# Designing a minibinder against a bacterial transposase DDE domain-containing protein

Target sequence: MDFIPGRKNPKKNVAKKYYLCKSVYLYIDMGTDMTASALRKQIQELQWEAAGLLGLIKQRRPFIRGIVYPLRRKCGKTVCRCQEGHLHESWVLSVPAQGGKRMRTVPRGKRLTWQSLAGRYRRFRRARARLVKLFAAIIKLIDELERERTVSPPP

Starting binder, 72 residues: DPLFEALSPRTRERLIELVADFAPFSMIDEFERELEQLGPDVTGSQFIELGLDFMSDEDEPEFRRLALAIIQ

A model of the two together, with the target as the first chain:
């Protein structure tokens, strides 16, 4: 019987999803051998996590490439507050480019909007990176399952 | 309108548990960090919009329905 009962909407409970994440990292690091039944269960659980991560990849919500962060610096004005220790704060979007970074000043009043859009890009990139590790783990489990399913040629 | 008021600590915890039912486990730590950046006065509206960034588009209607029921 499958480890997770068949539901039309195959959502996992919180405790199970938490253990899945920990088990994946521990299993990869330790290289533990498993029974064929346990291998099939793990592959199924990693498949559900991969579907979730692909859901983030496939979102229709737009994003902008780059990182939004504050810059604090002094200006050269003699009457500016930065001369009194109050640094100027401006927000920039930093995009990696050939030979450095491209920087764009975030328009006044648009900080939260640009932060939200850039945050989606960060989550997209993080989900992609996690999928790389997850697929590597699935392949390793498949290789182990190959060994468990292999028999000598029958007479 | 409760949706635009700050969430109680109990309502916030129930909503975090709801997000965990929809979001990939490997992204839950990121969700919690971003939620913390919104601050203690996070509203139900802000919570829902952040949560939707951590799940598939297909999950949006059910997540909204369940989240609104918890906030109400």
């Amino acid at each position: 019987m499958d480890f997770i009962p068949g539901r039309k909407n195959p959502k996992k409970n919180v405790a199970k999803k938490y253990y899945l994440c920990k088990s994946v990292y521990l299993y990869i690091d330790m290289g533990t051998d498993m029974t064929a039944s346990a291998l099939r269960k793990q592959i199924q659980e990693l498949q559900w996590e991969a579907a979730g991560l692909l859901g983030l990849i496939k979102q229709r919500r737009p994003f902008i490439r780059g990182i939004v962060y504050p810059l604090r610096r002094k200006c050269g004005k003699t009457v500016c507050r930065c001369q009194e220790g109050h640094l100027h704060e401006s927000w920039v979007l930093s995009v990696p480019a050939q030979g450095g970074k491209r920087m764009r000043t975030v328009p006044r009043g648009k900080r939260l909007t640009w932060q939200s859009l850039a945050g989606r890009y960060r989550r997209f990139r993080r989900a992609r990176a996690r999928l790389v590790k997850l697929f590597a783990a699935i392949i390793k489990l498949i290789d182990e399952l190959e060994r468990e399913r292999t028999v000598s040629p029958p007479p | 309108d409760p949706l635009f008021e700050a969430l109680s600590p109990r309502t916030r915890e129930r909503l975090i548990e709801l997000v965990a039912d929809f979001a990939p486990f490997s992204m839950i730590d990121e969700f919690e960090r971003e939620l913390e950046q919104l601050g203690p006065d996070v509203t139900g509206s802000q919570f829902i919009e952040l949560g939707l960034d951590f799940m598939s588009d297909e999950d949006e209607p059910e997540f909204r329905r369940l989240a609104l029921a918890i906030i109400q």

The site on this bacterial protein is largely helical and rich in positive charge. The target's Arg120, Arg122, Arg123, Arg126 and Arg130 line one helix, and Gln59, Arg60 and Arg61 lie in a loop. Its Val14, Tyr18, Leu53 and Leu56 offer nonpolar surface, with the acidic Glu49 nearby.

All structures and outcomes here are computed predictions, not laboratory measurements. Each step makes replacements in the binder and is compared with the running best, initially the starting design.

## Step 1: histidine in place of Leu52

The binder's Leu52, in helix 3, rests against the target's Arg61 and hydrogen-bonds through its backbone to Gln59. With histidine here, the predicted effect is neutral, and the running best stands. Histidine keeps both interactions and adds a hydrogen bond to Arg61, which may merely replace bonds to water.

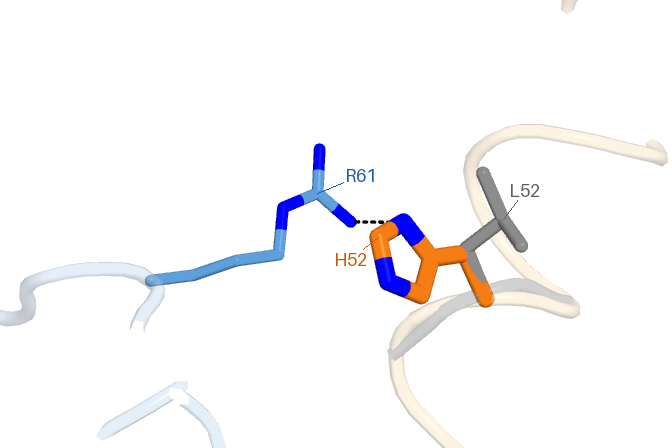
Histidine in place of Leu52 beside the target's Arg61, with the old side chain gray, the new one orange and target residues blue. These views use one predicted model apiece and draw its polar contacts as dashes; the text follows the consensus of the predictions, so the two can differ.

## Step 2: valine in place of Phe25, leucine in place of Asp53, methionine in place of Glu60

The binder's Phe25, in helix 2, lies against the target's Val14, Tyr18 and Cys21. Asp53, in helix 3, forms salt bridges with the target's Arg61, Arg120 and Arg123, while Glu60, in helix 4, also pairs with Arg61.

By the model, this variant is far less likely to bind, and it has no reliable placement on the target. Shrinking a nonpolar contact and removing complementary charges could both contribute.

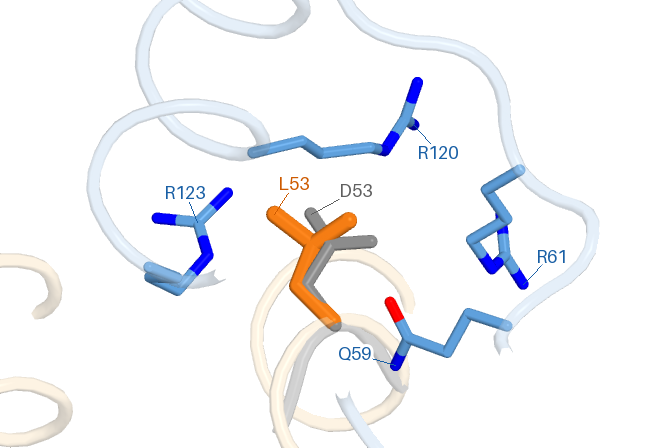
Leucine in place of Asp53, overlaid on the earlier pose near the target's Gln59, Arg61, Arg120 and Arg123.

## Step 3: proline in place of Phe25

Besides its ring contacts, the binder's Phe25 makes a backbone hydrogen bond to the target's Glu49. The predicted effect of proline is negative. It touches Glu49 but loses that bond and the packing on Val14, Tyr18 and Cys21. Proline's short reach and lack of a backbone NH are the likely causes.

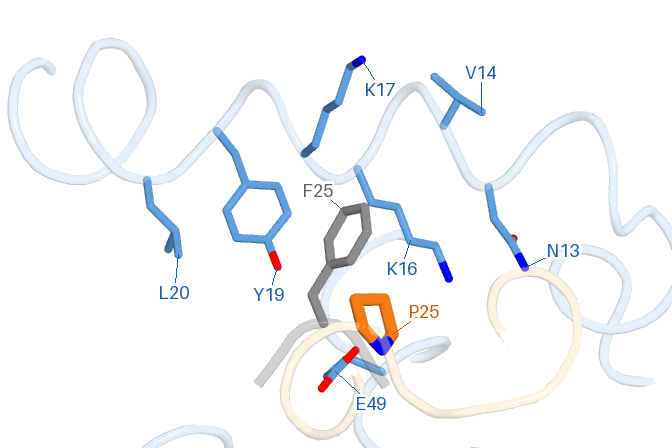
Proline in place of Phe25, with target residues including Val14, Lys17 and Glu49.

## Step 4: arginine in place of Asp57

In helix 4, the binder's Asp57 leans on the target's Gln59 and engages Arg60 through a salt bridge and a hydrogen bond to its backbone. Arginine makes the design much less likely to bind, by the model, and no convincing complex emerges. A long, positive side chain is probably repelled by this basic loop.

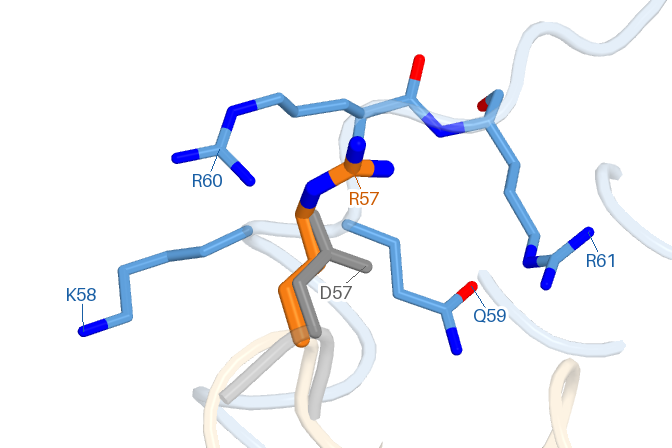
Arginine in place of Asp57, overlaid on the earlier pose beside the target's Lys58, Gln59, Arg60 and Arg61.

## Step 5: glutamate in place of Phe25, tyrosine in place of Ser26, tryptophan in place of Asp53

The binder's Ser26 hydrogen-bonds to the target's Glu49 and Arg130. Phe25 covers the nonpolar patch, and Asp53 sits among arginines.

The predicted effect is strongly negative, with no dependable pose. Plausibly, glutamate suits the nonpolar patch poorly and the large rings crowd positions built for small polar groups, but these effects cannot be separated.

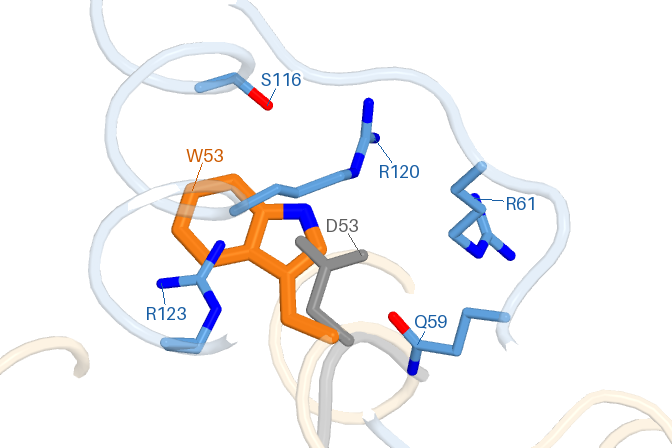
Tryptophan in place of Asp53, overlaid on the earlier pose near the target's Arg61, Arg120 and Arg123.

## Step 6: arginine in place of Ala20, phenylalanine in place of Asp53, leucine in place of Glu60

The backbone of the binder's Ala20, in helix 1, hydrogen-bonds to the target's Lys17. Asp53 and Glu60 share the target's Arg61.

Binding becomes far less likely, by the model, which cannot settle on a pose. The replacements all make the binder more positive, a probable disadvantage against this surface.

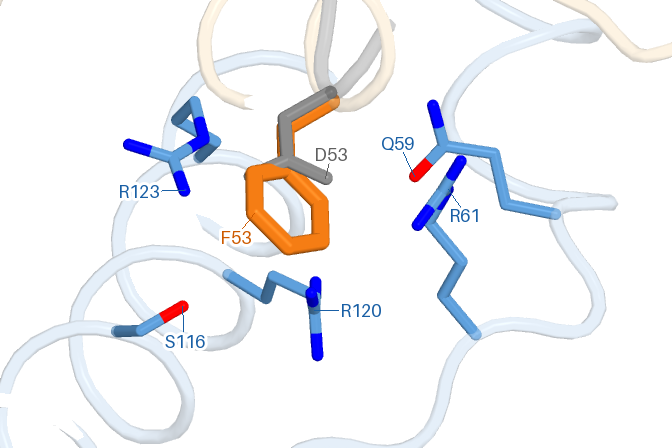
Phenylalanine in place of Asp53, overlaid on the earlier pose near the target's Arg61, Arg120 and Arg123.

## Step 7: histidine in place of Glu34 and Leu52, leucine in place of Phe54

The binder's Glu34, in helix 2, pairs with the target's Arg122 and Arg123. Phe54 rests on that same Arg123, and Leu52 on Arg61.

Together, their predicted effect is negative. His34 offers only a hydrogen bond to Arg123, His52 keeps just the backbone bond to Gln59, and Leu54 merely grazes the target. Since histidine at 52 was neutral alone, suspicion falls on the other replacements.

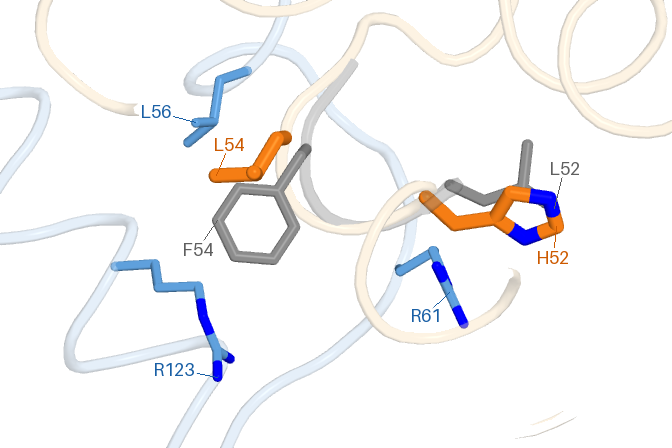
Histidine in place of Leu52 and leucine in place of Phe54, with the target's Leu56, Arg61 and Arg123.

## Step 8: valine in place of Phe22, leucine in place of Phe25, alanine in place of Asp53

The binder's Phe22 brushes the target's Lys11 and Lys17, Phe25 meets Val14 and Tyr18, and Asp53 bridges arginines.

This design is much less likely to bind, by the model, and its position is unresolved. Alanine adds no bulk, so lost charge or lost aromatic packing is a likelier explanation than crowding.

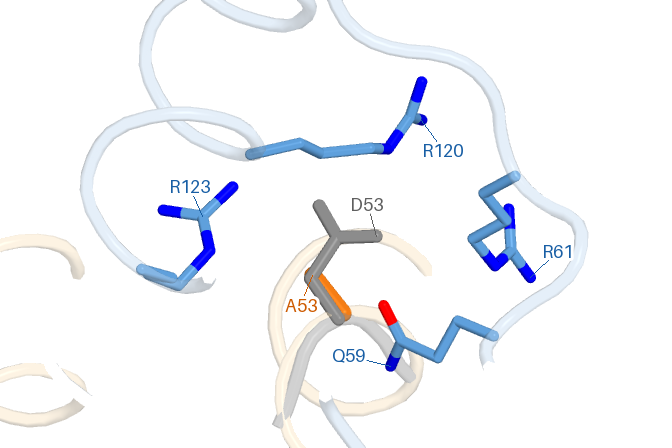
Alanine in place of Asp53, overlaid on the earlier pose near the target's Gln59, Arg61, Arg120 and Arg123.

## Step 9: tyrosine in place of Leu52, alanine in place of Asp53, glycine in place of Phe54

These consecutive binder residues end helix 3 and together contact the target's Gln59, Arg61, Arg120 and Arg123.

A large negative effect is predicted, without a credible docked structure. Alanine cannot form salt bridges, and glycine removes a ring and may loosen the helix. Phe25 is intact here, so it is evidently not sufficient alone.

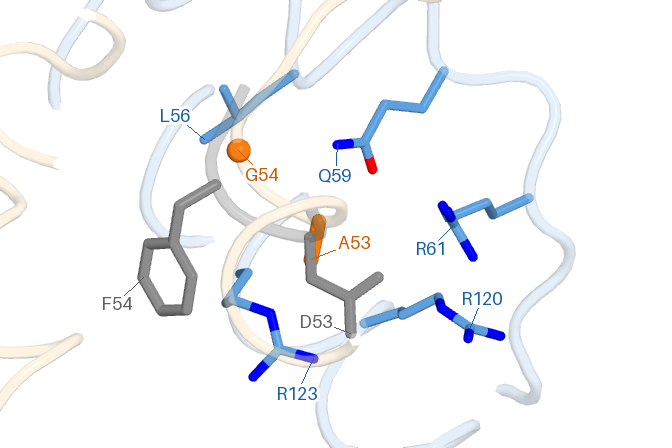
Alanine in place of Asp53 and glycine in place of Phe54, overlaid on the earlier pose near the target's Leu56, Arg61, Arg120 and Arg123.

## Step 10: arginine in place of Pro24, histidine in place of Ser26, alanine in place of Leu52

The binder's Pro24, in the loop before helix 2, nestles against the target's Gly52, Leu53 and Leu56. Ser26 bonds to the target's Glu49 and Arg130, and Leu52 lies on Arg61.

By the model, the variant is less likely to bind. The binder shifts, with Arg24 reaching the backbone of the target's Trp48, His26 still bonding to Glu49, and Ala52 making a backbone bond to Arg61. Meanwhile Phe25 loses its bond to Glu49, and the binder's Met27 leaves the target's Leu53 and Arg126. The new contacts apparently fail to repay the disturbed fit.

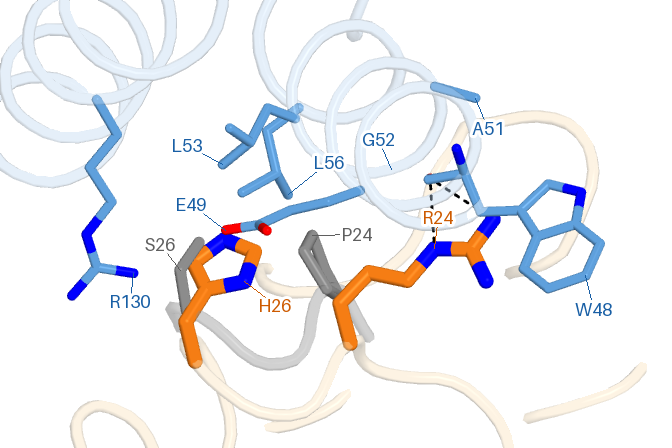
Histidine in place of Ser26 and arginine in place of Pro24, with target residues including Trp48, Glu49, Gly52 and Arg130.

## Step 11: tryptophan in place of Pro24, glutamine in place of Glu34, histidine in place of Leu50

The binder's Pro24 fits against the target helix at Gly52, Glu34 pairs with Arg122 and Arg123, and Leu50 only skims Arg123.

The predicted effect is sharply negative, and no trustworthy pose results. Tryptophan may be too large for proline's niche, while glutamine gives up a complementary charge.

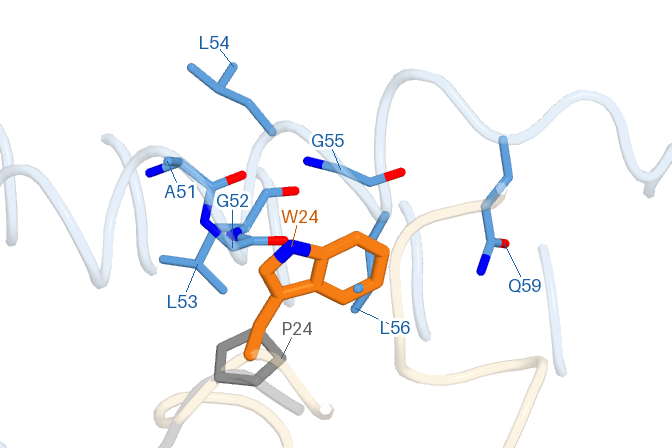
Tryptophan in place of Pro24, overlaid on the earlier pose near the target's Gly52, Leu53 and Leu56.

## Step 12: aspartate in place of Glu17, leucine in place of Arg33, arginine in place of Glu34

The binder's Glu17 has no lasting target contact. Arg33 sits near the like-charged target Arg126, and Glu34 pairs with Arg122 and Arg123.

The model finds this combination far less likely to bind and cannot place it reliably. Any relief from removing Arg33 is probably outweighed by putting a positive charge at 34.

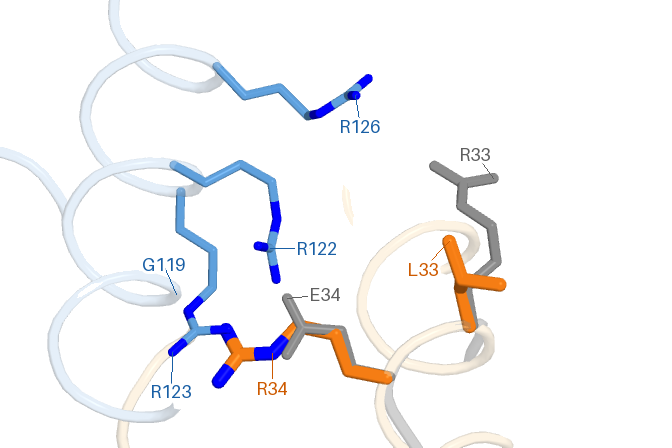
Arginine in place of Glu34 and leucine in place of Arg33, overlaid on the earlier pose near the target's Arg122, Arg123 and Arg126.

## Step 13: phenylalanine in place of Glu32, alanine in place of Gln37, glutamate in place of Asp41

The binder's Glu32 and Gln37 lie in helix 2 and Asp41 in the following loop, none in steady contact with the target.

The predicted effect is positive, and all three replacements enter the running best. The new residues make no steady contact either. Elsewhere, the binder's Asp29 gains a salt bridge to the target's Arg130, and Leu52 comes off Arg61. The benefit may be indirect, as the contacts do not clearly explain it.

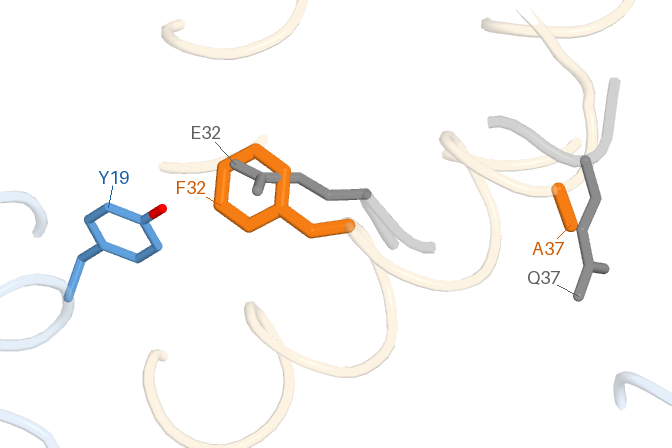
Phenylalanine in place of Glu32 and alanine in place of Gln37, with the target's Tyr19.

## Step 14: lysine in place of Leu52

The binder's Leu52 now makes only its backbone bond to the target's Gln59. With lysine, the design is about as likely to bind, by the model, so leucine stays. Lysine lies along the target's Arg61, where packing may offset repulsion. As with histidine, the side chain here seems to matter little.

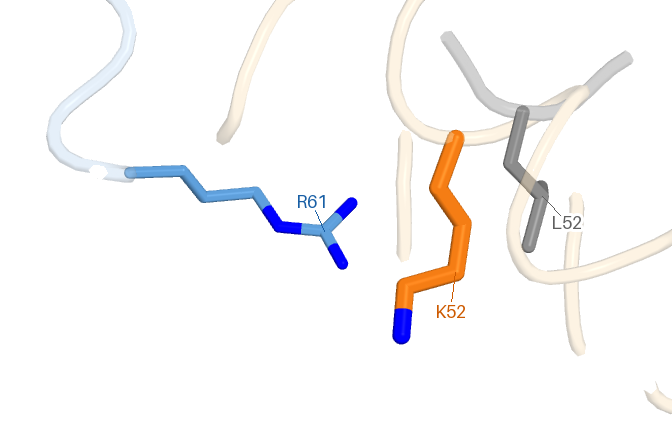
Lysine in place of Leu52 beside the target's Arg61.

## Step 15: valine in place of Ile28, histidine in place of Glu34, leucine in place of Glu58

The binder's Ile28 has no steady target contact, Glu34 pairs with the target's Arg122 and Arg123, and Glu58 lightly touches Arg60.

Here the predicted effect is strongly negative. The pose moves, and His34 packs and hydrogen-bonds against Arg123 without salt bridges, while Val28 and Leu58 make no lasting contact. Lost negative charge is again a plausible cause.

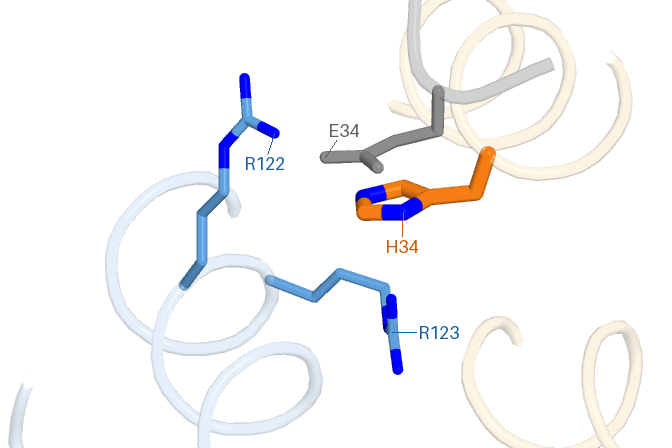
Histidine in place of Glu34, with the target's Arg122 and Arg123.

## Step 16: aspartate in place of Glu34

This replacement shortens the binder side chain facing the target's Arg122 and Arg123 by one carbon. The design is more likely to bind, by the model, and becomes the running best.

Asp34 keeps the same salt bridges, although the binder's Asp57 loses its own to the target's Arg60. A shorter acid may give up less freedom on binding, but the contacts alone do not account for the gain.

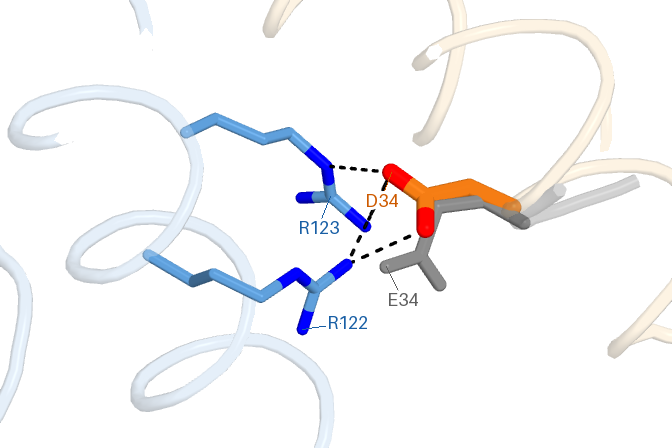
Aspartate in place of Glu34, with the target's Arg122 and Arg123.

## Step 17: glutamine in place of Asp21, isoleucine in place of Met27, tryptophan in place of Asp53

The binder's Asp21 currently has no steady contact. Met27 stretches between the target's Leu53 and Leu56 and the helix bearing Arg123, Arg126, Ala127 and Arg130. Asp53 still pairs with Arg61, Arg120 and Arg123.

The predicted effect is large and negative, leaving the pose uncertain. Branched isoleucine may fit worse than flexible methionine, and tryptophan removes the charge at 53.

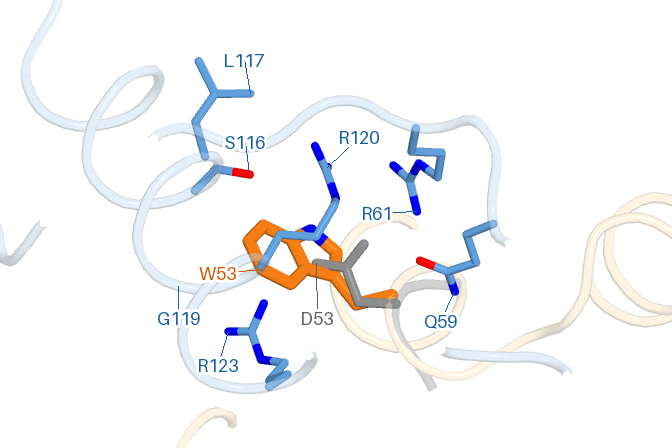
Tryptophan in place of Asp53, overlaid on the earlier pose near the target's Arg61, Ser116, Arg120 and Arg123.

## Step 18: isoleucine in place of Pro2, leucine in place of Val42, phenylalanine in place of Leu50

The binder's loop residues Pro2 and Val42 have no steady target contact, and Leu50, in helix 3, grazes the target's Arg123.

By the model, this variant is more likely to bind, and its replacements are kept. Ile2 stays clear of the target, while Leu42 brushes Leu112 and Phe50 brushes Arg123. The binder's Ala37 and Leu38 gain backbone bonds to the target's Gln115 and Arg111, respectively, and Glu30 settles against Arg123, though Asp29 loses its salt bridge. Altered packing within the binder may extend the interface, but no single replacement can be credited.

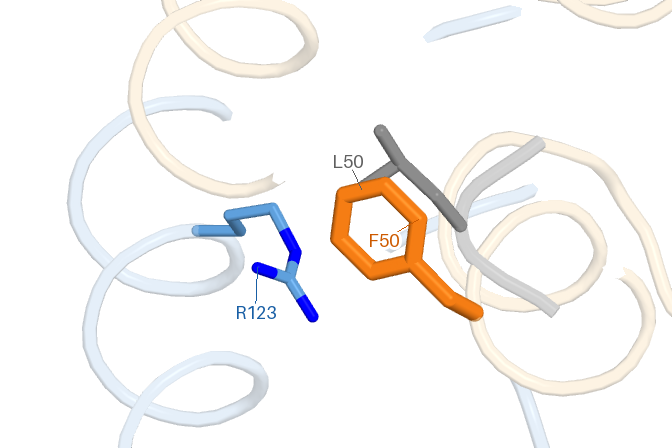
Phenylalanine in place of Leu50, with the target's Arg123.

## The resulting design

The overall best carries the replacements from steps 13, 16 and 18. By the model, it is far more likely to bind than the starting design, and its interface is predicted with confidence.

Final sequence: DILFEALSPRTRERLIELVADFAPFSMIDEFFRDLEALGPELTGSQFIEFGLDFMSDEDEPEFRRLALAIIQ

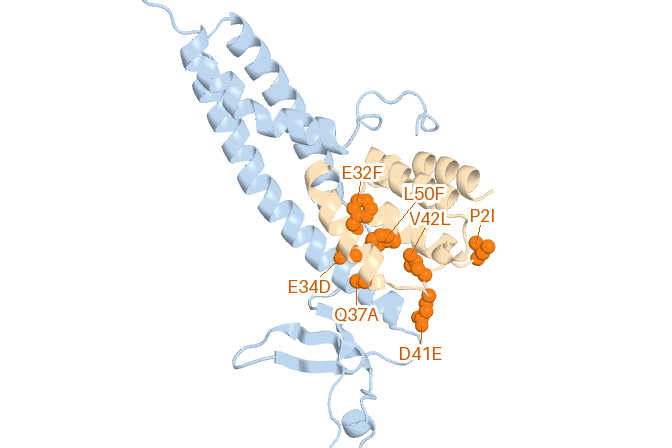
The final complex, with the target pale blue, the binder pale orange and side chains that differ from the start as orange spheres.

## What this target wants from a binder

The predictions favor acidic side chains facing the target's arginines. The binder's Glu30 pairs with Arg122 and Arg126, Asp34 with Arg122 and Arg123, Glu41 with Arg111, Asp53 with Arg61, Arg120 and Arg123, and Asp57 with Arg60. Single replacements support aspartate over glutamate at 34 and over arginine at 57. Every variant lacking Asp53 fares much worse, though each has other changes too.

They also favor a close nonpolar fit, with the binder's Phe25 on the target's Val14 and Tyr18, Pro24 and Met27 on Leu53 and Leu56, and Phe54 on Arg123. The small, polar Ser26 bonds to the target's Glu49. Of these, only Phe25 is tested alone. Binder position 52 tolerates leucine, histidine or lysine, and changes at the margins can help.

The predictions argue against proline at 25 and arginine at 57 and, less directly, against removing the charge at 34 or 53 or adding bulk at 24 and 26.